# Nanobody substitutions against a GOLPH3/VPS74 family protein

The target was a GOLPH3/VPS74 family protein from Cellulosimicrobium cellulans.

Target sequence: MLILEDYLLLTLDDATGKAVVDSSYREQVAAGALLVELALLGRADLAGDGDGGRVGRIVVRDASPTGNGLLDEALDVVRSKEGAKPKALVGPIAKLKPAARAVASLADRGVLRREEGRVLGIFPTTRWPAADSRHEDAVRGDLWRVLVGGEQPGERTAALVAILAATGQAGRV

Starting nanobody, numbered sequentially: QVQLQESGGGLVQAGGSLRLSCAASGSISNFLSLTWYRQAPGKQREWVATMLGPFLELYASSVEGRFTLSRDNAKNTVYLQMNSLKPEDTAVYYCNLVLGSTIYWGQGTQVTVSS

Folding the sequences together gives this model.
């Protein structure tokens, strides 16, 4: 499971399948989540003094495949923009539509299901109610233990907290 | 252990500006996120803005275009520049830091915007 996928499960309403956050920047947040994951996996980093090139610019530490197609496409964008400012990566990765693709992938894997409907009787809409909530329930349990119980998070849970904070969602989950 | 201290709050007239600081007692160059929240008396805590690593800065719609995040790694400080302040911006402002596997909160700084 990607950190992005955990984020999406937590921010979709289980009963209705609607996004809890309906924001125009949803794909930008998804791009940020993929970049955070690549950094945690040791694939992308920021240049230090010993790296050549400009300090604070993107460097690829390990270009090997991650085993996830979407994350590998994000890594390819990072490789193509090695030496760029970190903020310059968000737009190109967001254009891959990572949030939409991750939701569709979760549905293909039986975690969510796709529902087509209409608003006002004429405007099509797509909803993603839970088909299997066991993983999402486990992730919520971990978050509750950290955010309410005061337990130290694992590295992955800390990253999820950071991404939820970026959209104002840490308190809702 | 890192400690956070917010500063830069105060009383300002509507239309004015303030710069809040969130200063850490240790290095924060590799933080996962730094987030500003605010809370007015009798209201729920409201998200204001987040710096997600070096990649992304996001703002609540109520402050977008008026508030700007920046950072000074040498001073271990993140700033919130607040321009065109309105009375509805009156609140205690808190910073929250996710660094490594630890979550830190500051104590808050009061911002009061008079009409």

All structures and binding changes were computed predictions, not laboratory measurements.

## CDR2 and the nearby loops

Round 1 made T50P and L58T in CDR2. T50 had hydrogen-bonded to the backbone of target A165, and L58 had rested against target Y25 and A166. The pair was predicted to be strongly detrimental and was discarded. Proline cannot donate a hydrogen bond, and both position 50 and framework W47 lost theirs to A165, a plausible cause.

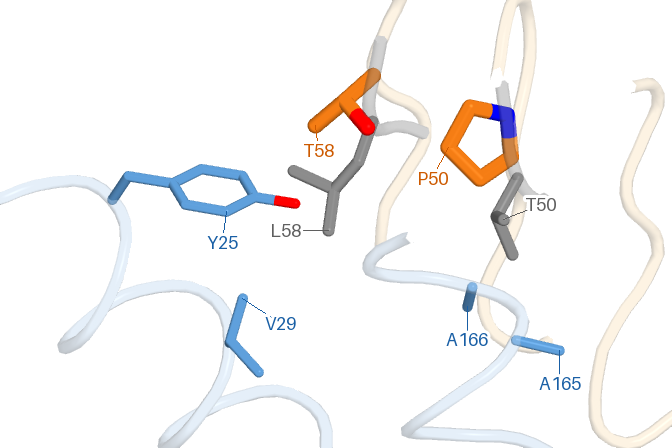
T50P and L58T are shown with old side chains in gray, new ones in orange, and target Y25, V29, A165 and A166 in blue. These views use one predicted model apiece and draw its polar contacts as dashes; the text counts only contacts that most of the models share.

Round 2 combined E57D in CDR2 with S101N in CDR3. E57 had formed a salt bridge with target K87, and S101 had touched target P153. The predicted change in binding was an increase, and the variant became the incumbent. D57 kept the bridge, N101 met target Q152, and the backbone of binder Y59 gained a hydrogen bond to target Y25. The shorter acid may have let CDR2 settle closer, though neither substitution was tested alone.

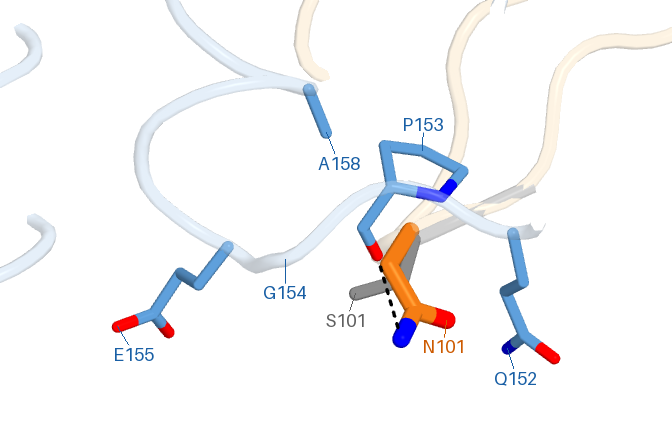
S101N is shown beside target Q152, P153 and E155.

Round 3 introduced P54Y and L58Y in CDR2, where P54 had contacted target L46 and P86, and L58 target Y25 and A166. Predicted binding went down sharply, so the incumbent stayed. Both tyrosines kept those partners, but binder Y59 lost its hydrogen bond and binder L52 left target I163, suggesting that the rings displaced the loop.

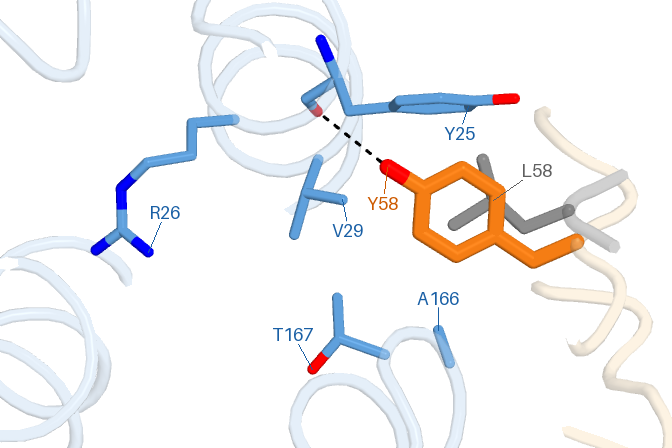
L58Y is shown with target Y25, V29 and A166.

## The hydrophobic helical face and its margins

Round 4 paired S33R in CDR1 with L52I in CDR2. Both original residues had touched target A162, and L52 also reached target G32, V36 and I163. The computed verdict was strongly unfavorable, and the pair was dropped. The variant could not be placed reliably; a long, charged arginine or a differently branched isoleucine may have fitted this nonpolar surface poorly.

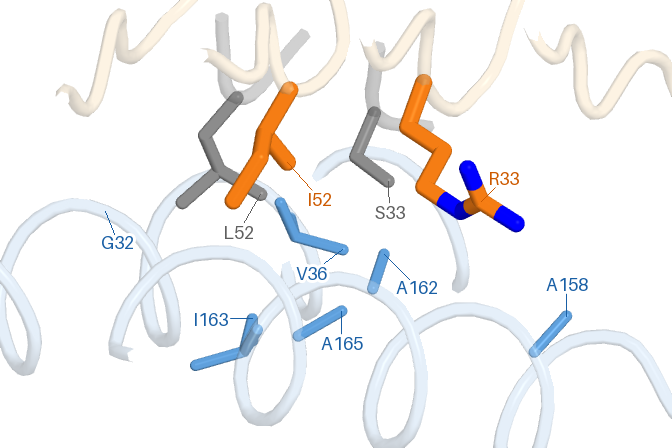
S33R and L52I are shown among target G32, V36, A162 and I163.

Round 5 tested P54V with I103K in CDR3. P54 had lain against target L46 and P86, while I103 only grazed target V146, L147 and V161. The modelled result was a large decrease in binding, leaving the incumbent in place. The binding geometry was uncertain, so lost loop rigidity and a charge near hydrophobic residues remained only possible explanations.

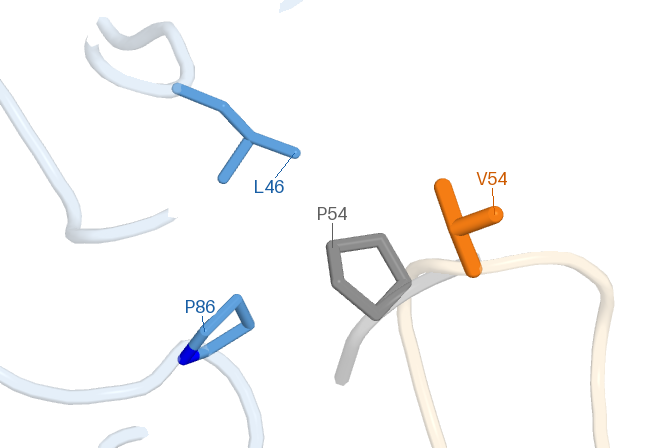
P54V is shown next to target L46 and P86.

Round 6 made P54R and L56F, replacing CDR2 contacts with target L46 and P86 and with target Q28 and V90, respectively. Expected binding fell steeply, and neither was kept. No dependable complex emerged, perhaps because the larger side chains crowded the tip of the loop.

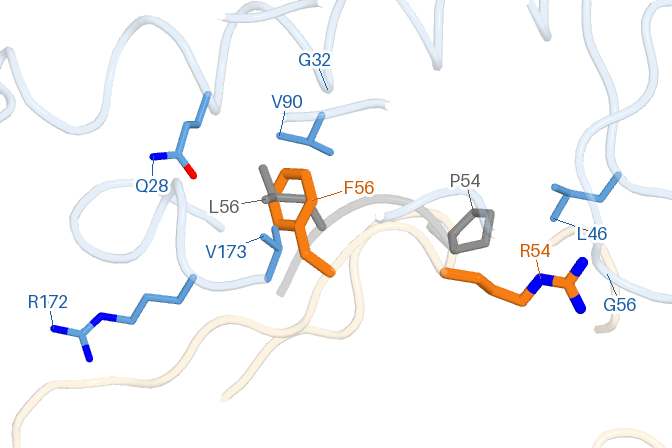
P54R and L56F are shown with target Q28, G32, L46 and V90.

Round 7 combined S33Y, at the contact with target A162, and P54E, at the contact with target L46 and P86. The prediction was highly detrimental, and the incumbent stood. Those contacts survived and Y33 added target V36, but binder T50 lost its bond to target A165 and binder L32 left target A158. Bulk at 33 or charge at 54 may have shifted the nanobody.

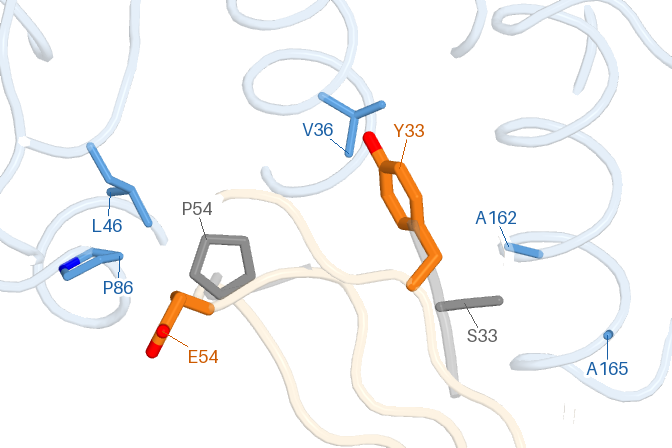
S33Y and P54E are shown with target V36, L46, P86 and A162.

## The salt bridge and its surroundings

Round 8 introduced S33P and D57N. S33 had touched target A162, and D57 had paired with target K87. Computed binding showed a large decrease, and the variant was rejected. Neutral N57 only brushed K87, and binder T50 lost its hydrogen bond. New CDR1 contacts with target A39, D45 and L46 apparently failed to compensate.

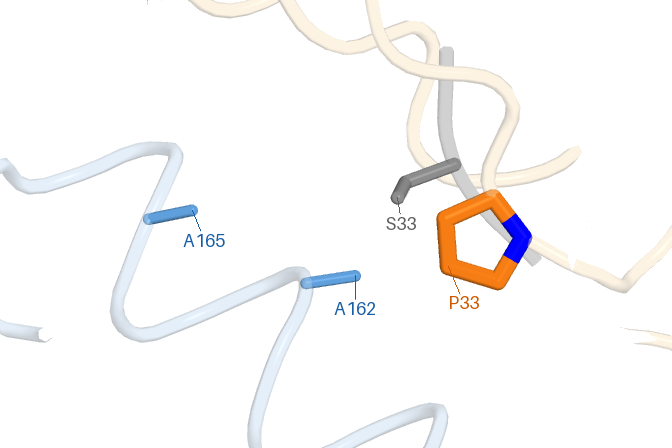
S33P is shown beside target A162 and A165.

Round 9 made D57L, at the bridge to target K87, and N101H, at the contact with target Q152. Predicted binding dropped far below the incumbent's, and both were set aside. H101 hydrogen-bonded to target Q152 and E155, but L57 had no stable partner and binder Y59 lost its bond to target Y25. Together with round 8, this suggested that the charge at 57 mattered.

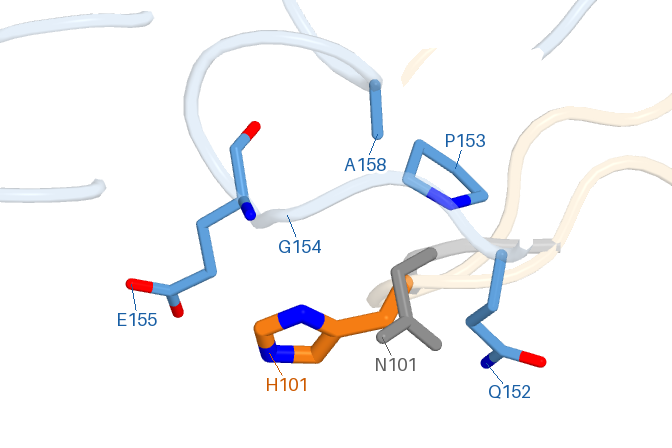
N101H is shown with target Q152, P153 and E155.

## The CDR2 tip and flanks

Round 10 paired S33T, facing target A162, with F55V in CDR2, where the ring had lain against target L35, V36 and P86. The pair was modelled as very harmful and was not retained. New contacts could not be assigned with confidence, but valine was possibly too small to span that hydrophobic patch.

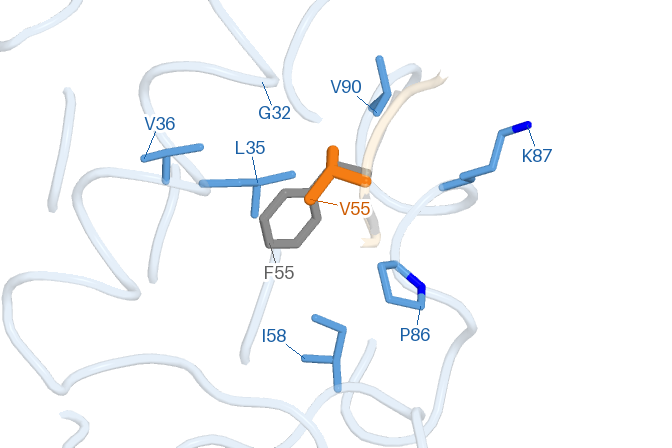
F55V is shown among target L35, V36 and P86.

Round 11 tested S33E and L58D, replacing residues that had touched target A162 and target Y25 and A166, respectively. The predicted change was a large decrease, so the incumbent remained. No reliable arrangement was found; burying acids against a largely nonpolar surface was probably costly.

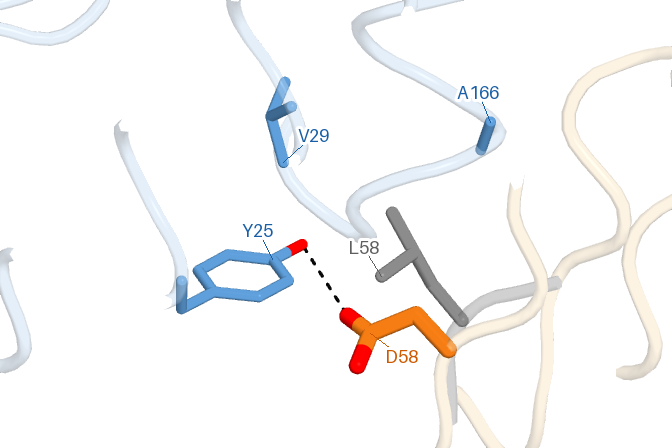
L58D is shown near target Y25, V29 and A166.

Round 12 combined F55Y with G100R in CDR3. F55 had contacted target L35, V36 and P86, and G100 had skimmed target A158. Predicted binding went up, and this variant became the incumbent. Y55 preserved the ring's contacts, while R100 still scarcely reached A158. The contacts did not explain the gain.

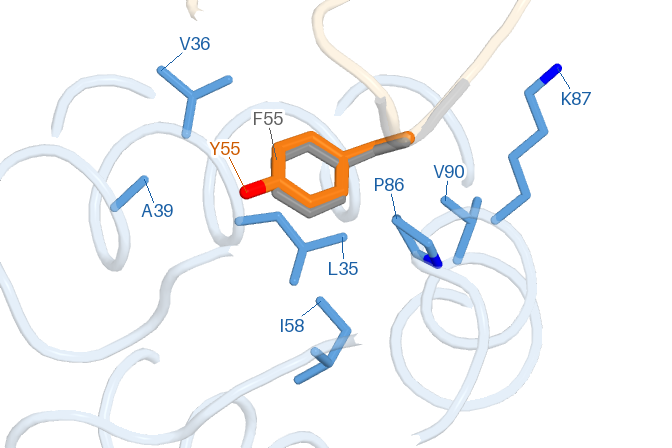
F55Y is shown with target L35, V36, A39 and P86.

Round 13 made L52D and P54D. L52 had nestled among target G32, V36, A162, I163 and A166, and P54 against target L46 and P86. The computed effect was severely detrimental, and both were discarded. The complex was poorly defined, plausibly because two charges had replaced nonpolar packing.

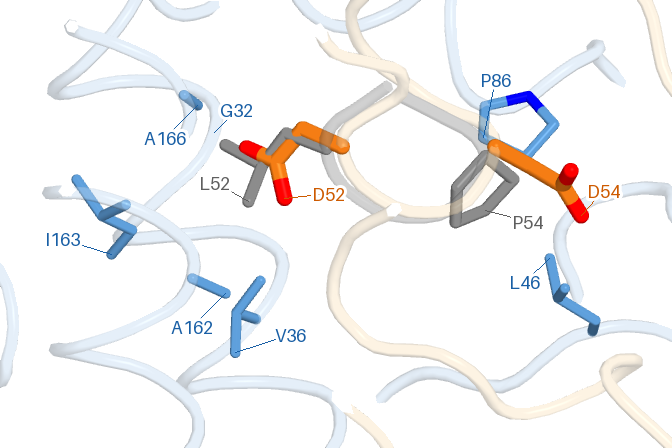
L52D and P54D are shown with target V36, L46, P86, A162 and I163.

Round 14 introduced S33M, opposite target A162, and Y55E, removing the ring that touched target L35, V36 and P86. Modelled binding decreased greatly, and the incumbent was retained. No trustworthy placement resulted, but as in round 10, loss of the aromatic surface was a likely contributor.

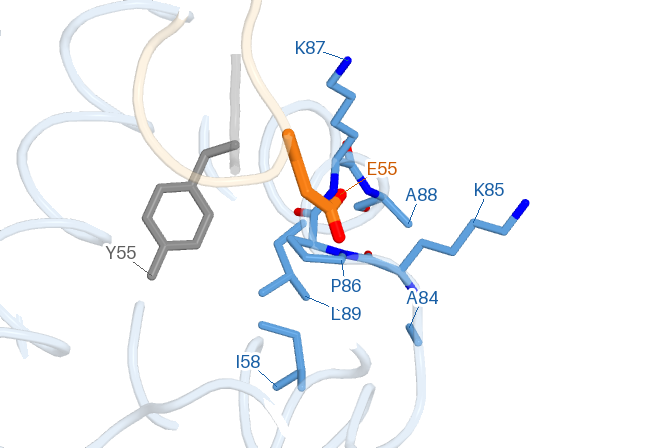
Y55E is shown laid onto the earlier design's pose, near target I58, P86 and K87.

## Backbone contacts at target A165 and A166

Round 15 paired S33L with T50H. S33 had touched target A162, while T50 had contacted target A166 and bonded to the A165 backbone. Expected binding went down markedly, and the pair was rejected. Both new residues kept these interactions, but binder W47 lost its bond to A165 and its contacts with target T167 and G168. Added bulk may have pushed W47 away, outweighing a new backbone bond between binder R100 and target E155.

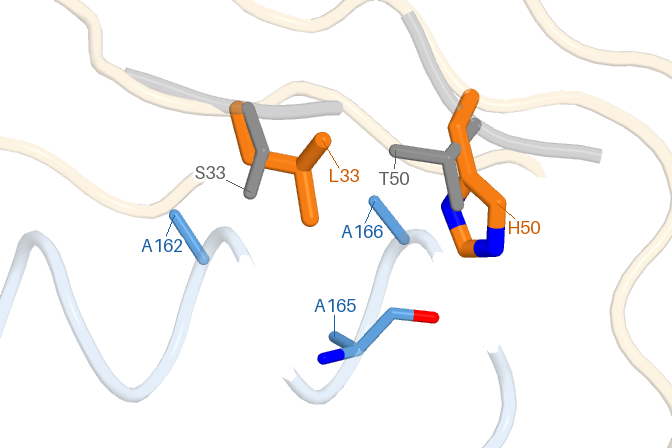
S33L and T50H are shown with target A162, A165 and A166.

Round 16 made L58T with T102G in CDR3. L58 had leaned on target Y25 and A166, and T102 had lightly touched target Q152 and P153. The predicted verdict was beneficial, and both were kept. T58 retained Y25 and hydrogen-bonded to the A166 backbone, while G102 only grazed P153. The new bond may have helped, although T102G could also have contributed. The result pointed to T50P as the likelier liability in round 1.

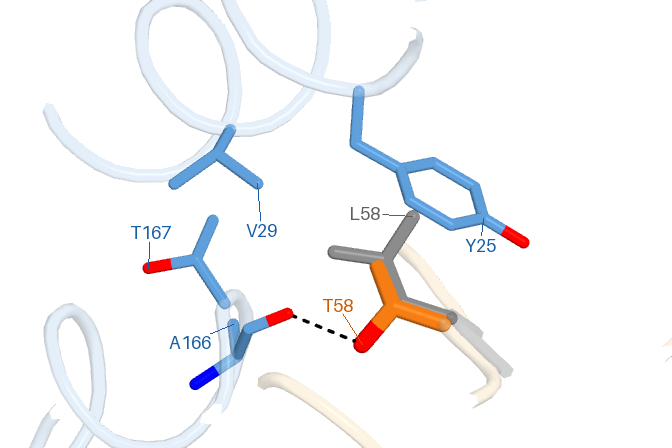
L58T is shown beside target Y25, V29, A166 and T167.

## The whole interface

The best design carried E57D, S101N, F55Y, G100R, L58T and T102G. Its interface was modelled confidently, and its predicted binding far exceeded that of the starting nanobody.

Final sequence: QVQLQESGGGLVQAGGSLRLSCAASGSISNFLSLTWYRQAPGKQREWVATMLGPYLDTYASSVEGRFTLSRDNAKNTVYLQMNSLKPEDTAVYYCNLVLRNGIYWGQGTQVTVSS

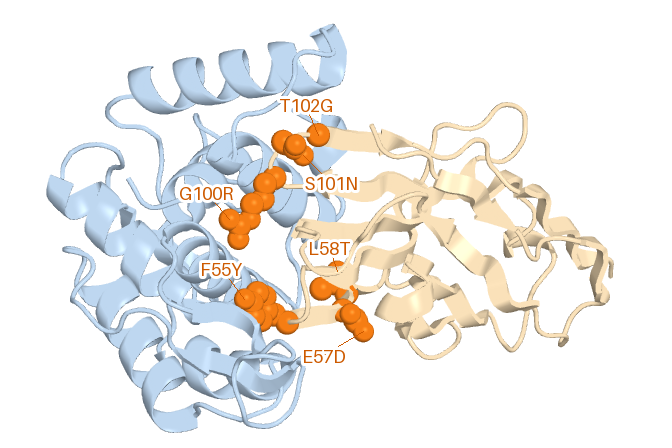
The final complex is shown with the target in pale blue, the binder in pale orange and the substituted side chains as orange spheres.

The predictions favored an interface carried by CDR2, with nonpolar L52, P54 and L56 and an aromatic ring at 55 covering a largely hydrophobic target surface. Polar anchors surrounded this core: binder W47 and T50 bonded to the backbone of target A165, T58 to that of target A166, and an acid at 57 paired with target K87. CDR3 accepted changes at 100 to 102, and in the final model R100 formed a salt bridge with target E155.

The predictions disfavored variants that put charge into the core, removed the ring at 55 or the acid at 57, or placed proline or histidine at 50. Every variant replacing the small S33 or the rigid P54 also fared much worse. Because substitutions always came in pairs, these preferences remained inferences, but they favored preserving the nonpolar core and its polar anchors over gaining contacts at their expense.